Changing a nanobody against a RelE/ParE family toxin

The target, a type II toxin-antitoxin system RelE/ParE family toxin from the Rhizobium/Agrobacterium group: MPYEVVRHPLVKSDLLNITIFIGEYAGYDLAEAKIEQIEKTLHSLTDFPHIGNRRDEIYKDLRIAISAEKAVICFTVNDETMSIFIVCISYAGADWQARVKERG

The starting binder, a nanobody numbered sequentially along its chain: EVQLVESGGGLVQAGGSLRLFCAASGFTFSDYSMAWLRQAPGKRREWVALIYTSGSTYYADSVKDRFTISRDNAKNTVSLQMNSLKPEDTAIYFCARFGNYPLDLWGQGTQVTVSS

Computed backbone of the complex, before any changes:
């Protein structure tokens, strides 16, 4: 049975920021390709919820996964409810630890 | 034909108000989140407001509490109420769709000019 993925409400704004950052700097065709890679990684969590690196010292049950070379996907996994919560997505060195603490 | 058409731009004095409209056609509007972006002369585009299919709204810090995004699914429209306008708000404003990826459909934009 696949895990259910739920996204923090501000994740859509994270993706929007990433799209504009890449699109204005390097072109919107490249931005689309990077977003597609990020979405594929998010989708894969339904089948593979325990990928990435554990960072429990930052936030309980926190995991991070790298996508699209520079995107850091921050999520938590609850094995009792078989659910995944996407806390934030940062790109190109944006401070994801602060976002996790603000949103987590 | 799938398109977004903005309207309502114009010249307004600082401190004034303006309401932008975006008419959507050619797709099932209620299935999509929508955004307003802007681009000032010589600057990169930035997002200003986002509205989800649920009706939840989010704003860039620079416009929070001054701008209000809303949608009318029956009329296939998104609007942006802009209050307490500043010269820094001068830009071309774009309506955009958040589809399979962010900003997968854009309007042509409408000019807003805020005079001091």
């Amino acid at each position: 049975m696949p895990y259910e993925v739920v996204r923090h409400p501000l994740v859509k704004s994270d993706l929007l920021n990433i799209t504009i950052f890449i699109g204005e700097y390097a072109g919107y065709d490249l931005a689309e390709a990077k977003i597609e890679q990020i979405e594929k990684t998010l989708h894969s969590l339904t089948d593979f919820p325990h990928i990435g690196n554990r960072r429990d010292e930052i936030y309980k049950d926190l995991r991070i996964a790298i996508s699209a070379e520079k995107a850091v996907i921050c999520f938590t996994v609850n094995d009792e409810t078989m659910s995944i919560f996407i806390v934030c997505i940062s790109y190109a060195g944006a401070d994801w630890q602060a976002r996790v603490k603000e949103r987590g | 034909e799938v398109q977004l058409v903005e309207s309502g731009g114009g010249l307004v004095q600082a401190g004034g108000s303006l309401r932008l409209f975006c008419a959507a056609s050619g797709f099932t509007f209620s299935d999509y989140s929508m955004a307003w972006l802007r681009q000032a002369p010589g600057k990169r585009r930035e997002w200003v407001a986002l509205i989800y299919t649920s009706g939840s709204t989010y704003y860039a810090d620079s416009v929070k509490d001054r701008f209000t995004i809303s949608r009318d699914n029956a009329k296939n429209t998104v609007s942006l109420q802009m209050n307490s306008l500043k010269p820094e708000d001068t830009a071309i404003y774009f309506c955009a769709r958040f589809g399979n990826y962010p900003l997968d459909l854009w309007g042509q934009g409408t000019q807003v000019t805020v005079s001091s």

The site is a helical surface of the target, running from P9 to E36. The binder's CDR1 and CDR2 meet it around P9, L10, K12 and S13, while CDR3 reaches the nonpolar target residues L15, L16, T19, I20 and I35. The framework joins in: binder W47 hydrogen-bonds to target N17, R45 forms a salt bridge with target E24, and W106 rests against target Y28.

All structures and binding outcomes here are computed predictions, and none has been measured. Each step alters the template, meaning the best design so far, and is compared with it.

The first step is Y58→W, and the predicted interaction loses strength against the template. In CDR2, the binder's tyrosine lies against target P9 and L10. With tryptophan, the model cannot place the binder reliably, which suggests that the larger ring fits this edge of the site poorly.

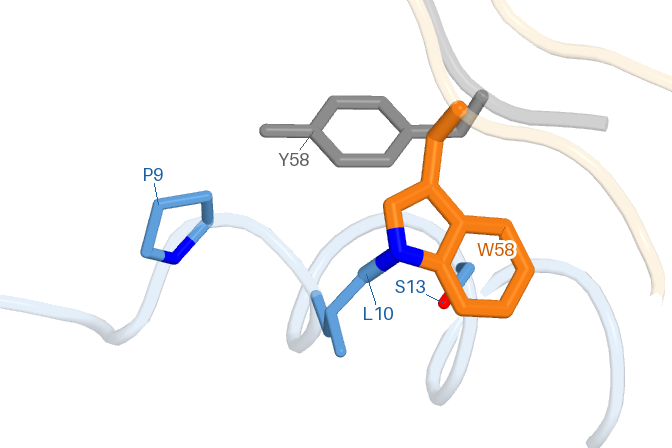
Y58→W beside target P9, L10 and S13, with the old side chain gray, the new one orange and the target's residues blue. Throughout, dashed lines are the polar contacts of just the one model drawn; some don't hold up in repeat predictions, and the text doesn't count them.

The next variant is S33→F/Y58→D/Y101→N, and its predicted affinity falls far below the template's. Binder S33 in CDR1 touches target K12, Y58 covers P9 and L10, and Y101 in CDR3 leans on E32. The variant has no dependable structure. Added bulk near K12 or the loss of either ring could be responsible, and this step cannot separate them.

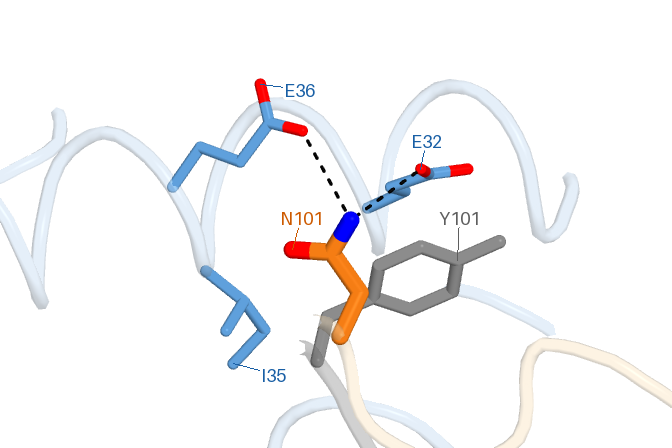
Y101→N near target E32, I35 and E36.

Y52→W, within the binding region, strongly disfavors predicted binding. This CDR2 tyrosine hydrogen-bonds to the backbone of target P9 and lies along K12. With tryptophan the binding arrangement becomes uncertain, perhaps because the wider ring crowds the target helix.

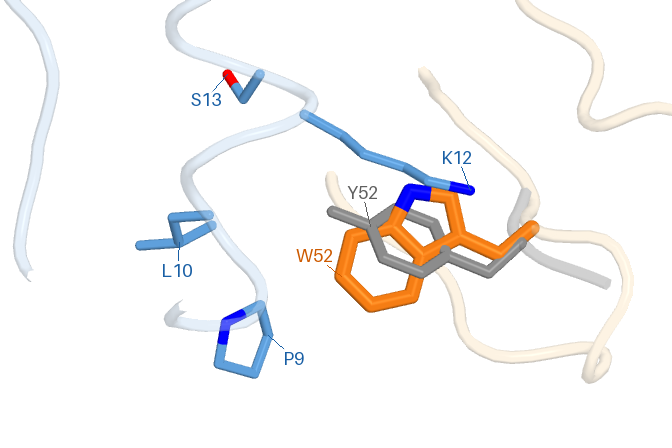
Y52→W beside target P9, L10, K12 and S13.

Per the model, binding after Y52→L moves neither up nor down to any clear degree. Leucine gives up the hydrogen bond to target P9 but keeps contact with K12, whose long hydrocarbon stem suits a nonpolar neighbor. The bond therefore appears dispensable here. With no gain, the template keeps its tyrosine.

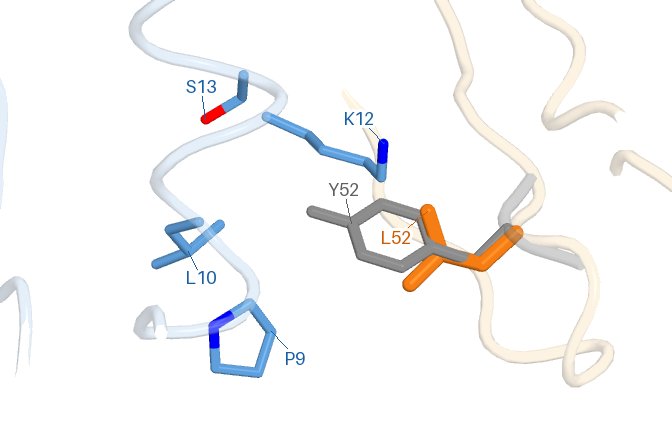
Y52→L beside target P9, L10, K12 and S13.

The M34→I/Y52→F/G99→N change sharply reduces predicted affinity. Binder M34 and G99 have no steady target contact, and the variant yields no reliable complex to inspect. Phenylalanine lacks the hydroxyl of Y52, but so does the tolerated leucine, so that loss alone is a poor explanation. The other changes might disturb the shape of CDR1 or CDR3.

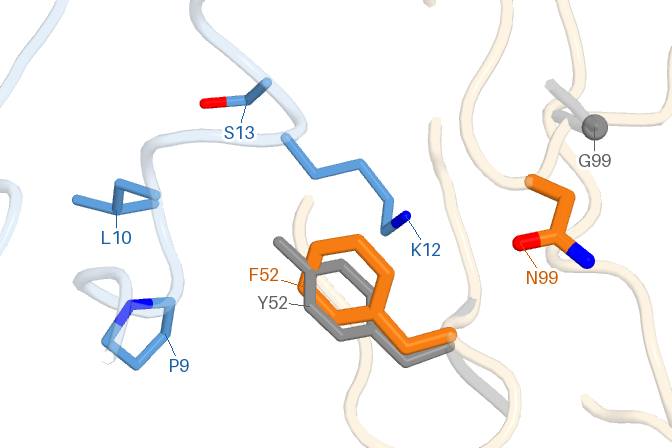
Y52→F/G99→N laid onto the earlier design's pose, with target P9, L10, K12 and S13.

Swap in F98→M and the nanobody ends up a much weaker binder in the prediction. The CDR3 phenylalanine sits against target K12 and L15, and without it the model finds no convincing placement. Methionine is also nonpolar, but its flexible chain may be a poor substitute for a flat, rigid ring.

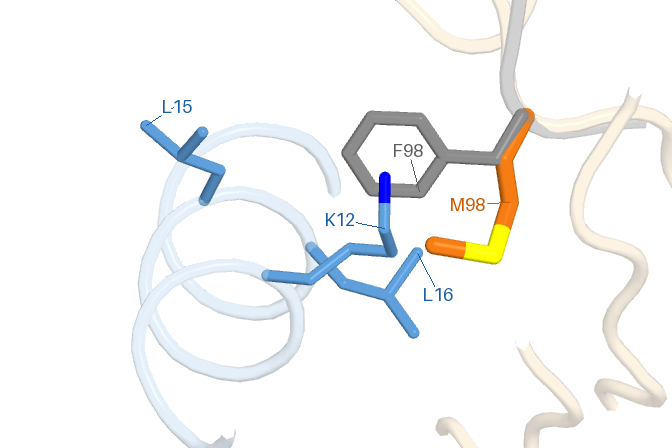
F98→M laid onto the earlier design's pose, with target K12, L15 and L16.

With A35→P, the predicted interaction gains strength over the template. Alanine at this CDR1 position makes no steady contact, whereas proline reaches target L16. Its compact nonpolar ring plausibly fills space beside that leucine, and it may also stiffen the binder's backbone. This variant becomes the template.

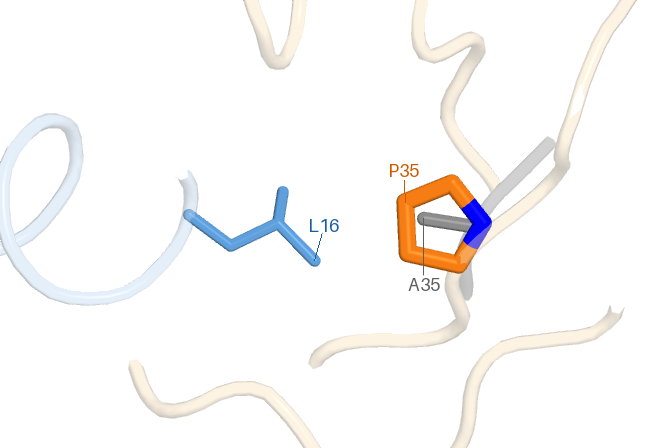
A35→P beside target L16.

For the variant F98→V, computed affinity drops far below that of the new template. Binder F98 now touches target L16 as well as K12 and L15. The valine variant cannot be positioned with confidence, and its short, branched side chain probably cannot span the same surface.

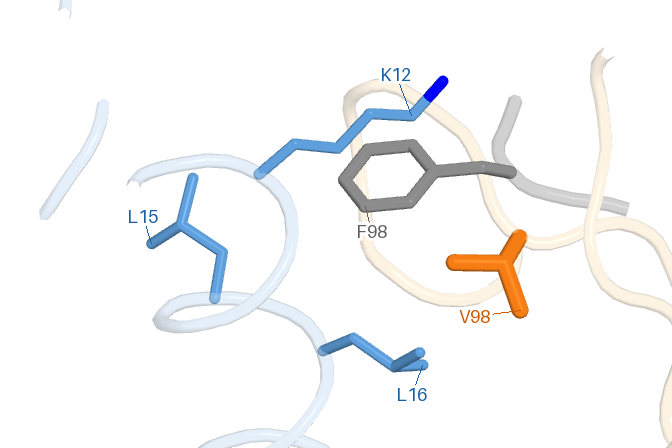
F98→V beside target K12, L15 and L16.

Together, L50→M/Y58→S/Y101→F disfavor binding to the target in the model. In CDR2, binder M50 adds target K12 and S13 to the leucine's contact with L16, and F101 spreads from E32 to T19, A31 and I35. However, S58 no longer reaches target L10, and binder S33 loses K12. The losses may outweigh the gains, a reminder that touching more residues need not improve a design.

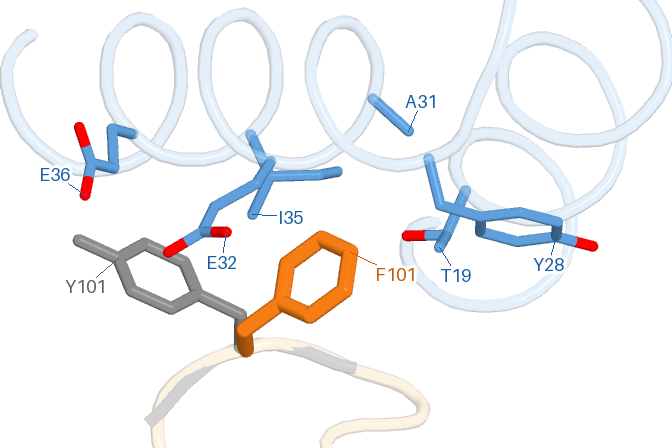
Y101→F among target T19, Y28, A31, E32, I35 and E36.

After F98→L, modelled binding moves steeply downward. Leucine replaces the ring that meets target K12, L15 and L16, and again no trustworthy complex emerges. Methionine, valine and leucine all fare badly here, so nonpolar character alone seems insufficient and an aromatic shape is likely to matter.

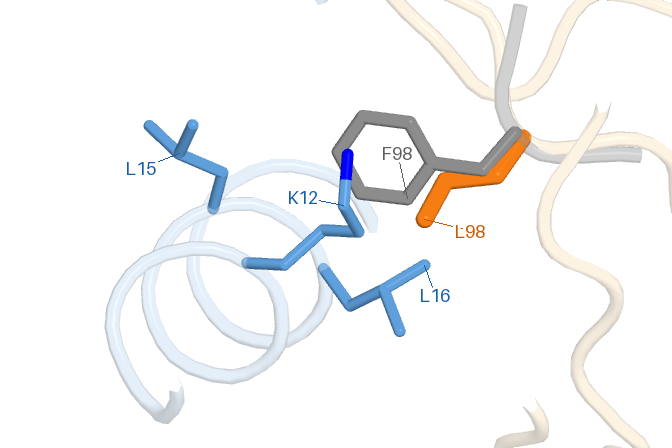
F98→L laid onto the earlier design's pose, with target K12, L15 and L16.

The S54→D/F98→Y/Y101→M change enhances predicted affinity. Binder Y98 keeps an aromatic ring against target K12 and adds a hydrogen bond to its backbone, although the contacts with L15 and L16 lapse. Flexible, nonpolar M101 retains target E32 and reaches I35. Position 54 in CDR2 has no steady contact before or after, and binder L37 loses target I20. The new CDR3 contacts are plausible contributors, but neither is tested alone. All three changes enter the template.

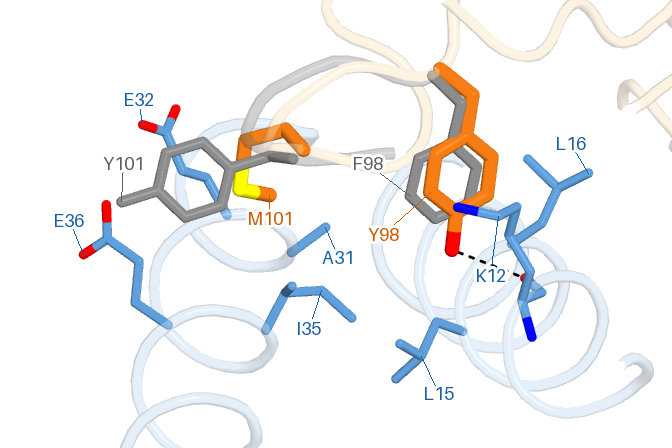
F98→Y/Y101→M with target K12, L15, L16, A31, E32, I35 and E36.

Swap in S56→E/M101→Y/P102→M and the result is predicted to be a far weaker binder. In CDR3, P102 nestles among target L15, L16, T19 and I35, whereas methionine only grazes D29 and E32. The binder shifts, and Y101 trades target E32 for a hydrogen bond to E39 while keeping I35. Position 56 stays off the target. Binder Y98 and L103 pick up target L16 and Y28 respectively, but S33, P35 and R44 lose K12, L16 and E24. Since earlier templates carry Y101, losing the proline is the likelier cause.

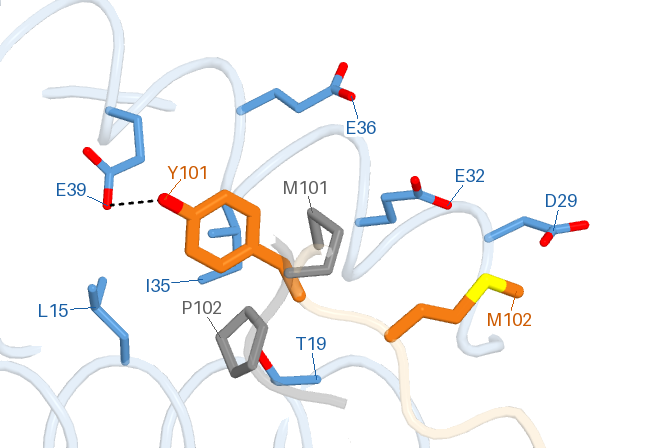
M101→Y/P102→M with target L15, T19, D29, E32, I35, E36 and E39.

The interaction made by the Y52→R/Y98→F/M101→Y variant is predicted to lose a great deal of strength, and its geometry is unresolved. The CDR3 changes remove the side chain that bonds to target K12's backbone and the methionine that reaches I35, yet they only restore residues of earlier templates. Suspicion thus falls on binder R52, which would put a positive charge beside target K12, though it is not isolated.

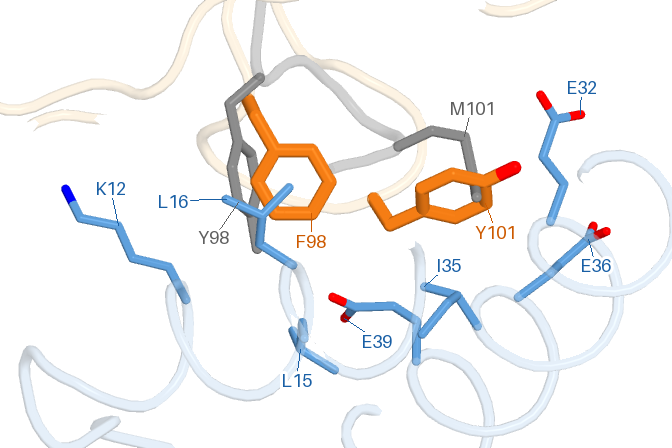
Y98→F/M101→Y with target K12, L15, L16, E32, I35, E36 and E39.

For F29→I/S56→D/Y58→L, predicted affinity increases relative to the template. Binder L58 keeps a nonpolar contact with target L10 and lets go of P9. Positions 29 in CDR1 and 56 in CDR2 make no steady contact before or after. Elsewhere, binder L37 regains target I20 and R44 gains Y25, while W47 and L50 lose S13. The binder may settle better against the helix, but the contacts do not reveal which change helps. All three are carried forward.

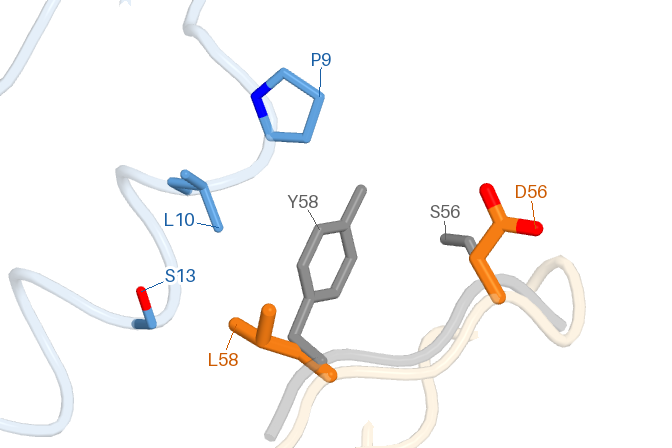
Y58→L/S56→D near target P9, L10 and S13.

I29→L/M101→Y/P102→V strongly disfavors binding in the prediction. Binder V102 touches only target E32, abandoning the proline's nonpolar patch, and Y101 meets I35 and E39 where methionine meets E32, I35 and E36. Position 29 remains away from the target. Binder Y98 gains target L16, but S33, P35 and R44 again lose their contacts with K12, L16 and E24. The repeated pattern suggests that proline both fills the patch and shapes CDR3, although both of its replacements come with M101→Y.

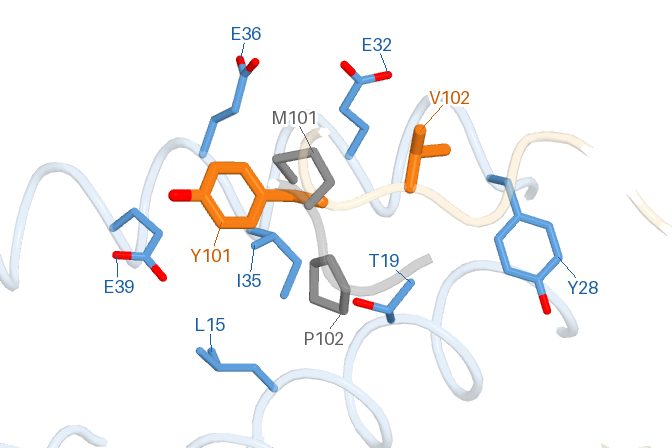
M101→Y/P102→V with target L15, T19, Y28, E32, I35, E36 and E39.

Per the model, binding after P35→E/Y52→R/L103→S moves far downward, with no reliable placement of the binder. Each change has a plausible cost. Glutamate brings a charge to target L16, arginine brings a like charge to target K12, and serine removes the CDR3 leucine that covers target L16, T19 and I20. Their shares of the loss are unknown.

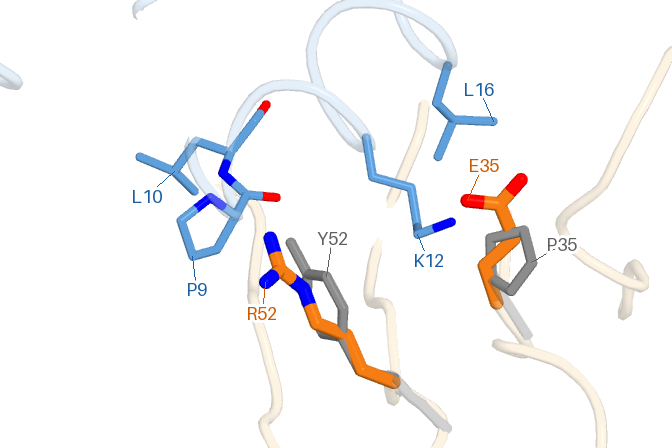
Y52→R/P35→E laid onto the earlier design's pose, with target P9, L10, K12 and L16.

The best design overall carries F29→I/A35→P/S54→D/S56→D/Y58→L/F98→Y/Y101→M. It is predicted to bind far better than the starting nanobody, and its interface is modelled with confidence.

Its sequence is: EVQLVESGGGLVQAGGSLRLFCAASGFTISDYSMPWLRQAPGKRREWVALIYTDGDTLYADSVKDRFTISRDNAKNTVSLQMNSLKPEDTAIYFCARYGNMPLDLWGQGTQVTVSS

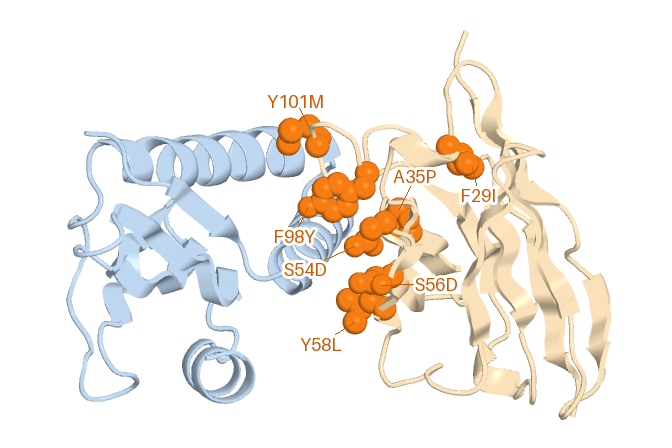
The whole final complex, with the target pale blue, the binder pale orange and the side chains that differ from the start as orange spheres.

For this target, the predictions favor close nonpolar cover of L15, L16, T19, I20 and I35, supplied by binder P35, P102 and L103, with methionine at 101 reaching toward target E32 and E36. Of the retained changes, only proline at 35 shows a benefit on its own. Beside target K12, they favor an aromatic ring at binder position 98, where tyrosine can also bond to the backbone, and tyrosine or leucine at 52. Leucine at 58 suits target L10 in the best design. The framework contacts of binder L37, R44, R45, W47 and W106, including the salt bridge to target E24, are part of that interface too, but these residues are never varied.

The predictions argue against tryptophan at 52 or 58 and against aliphatic side chains at 98. With less certainty, because the changes come in groups, they also disfavor replacing P102, putting arginine at 52, and placing charged or small polar side chains against the nonpolar surface around target L10 and L16.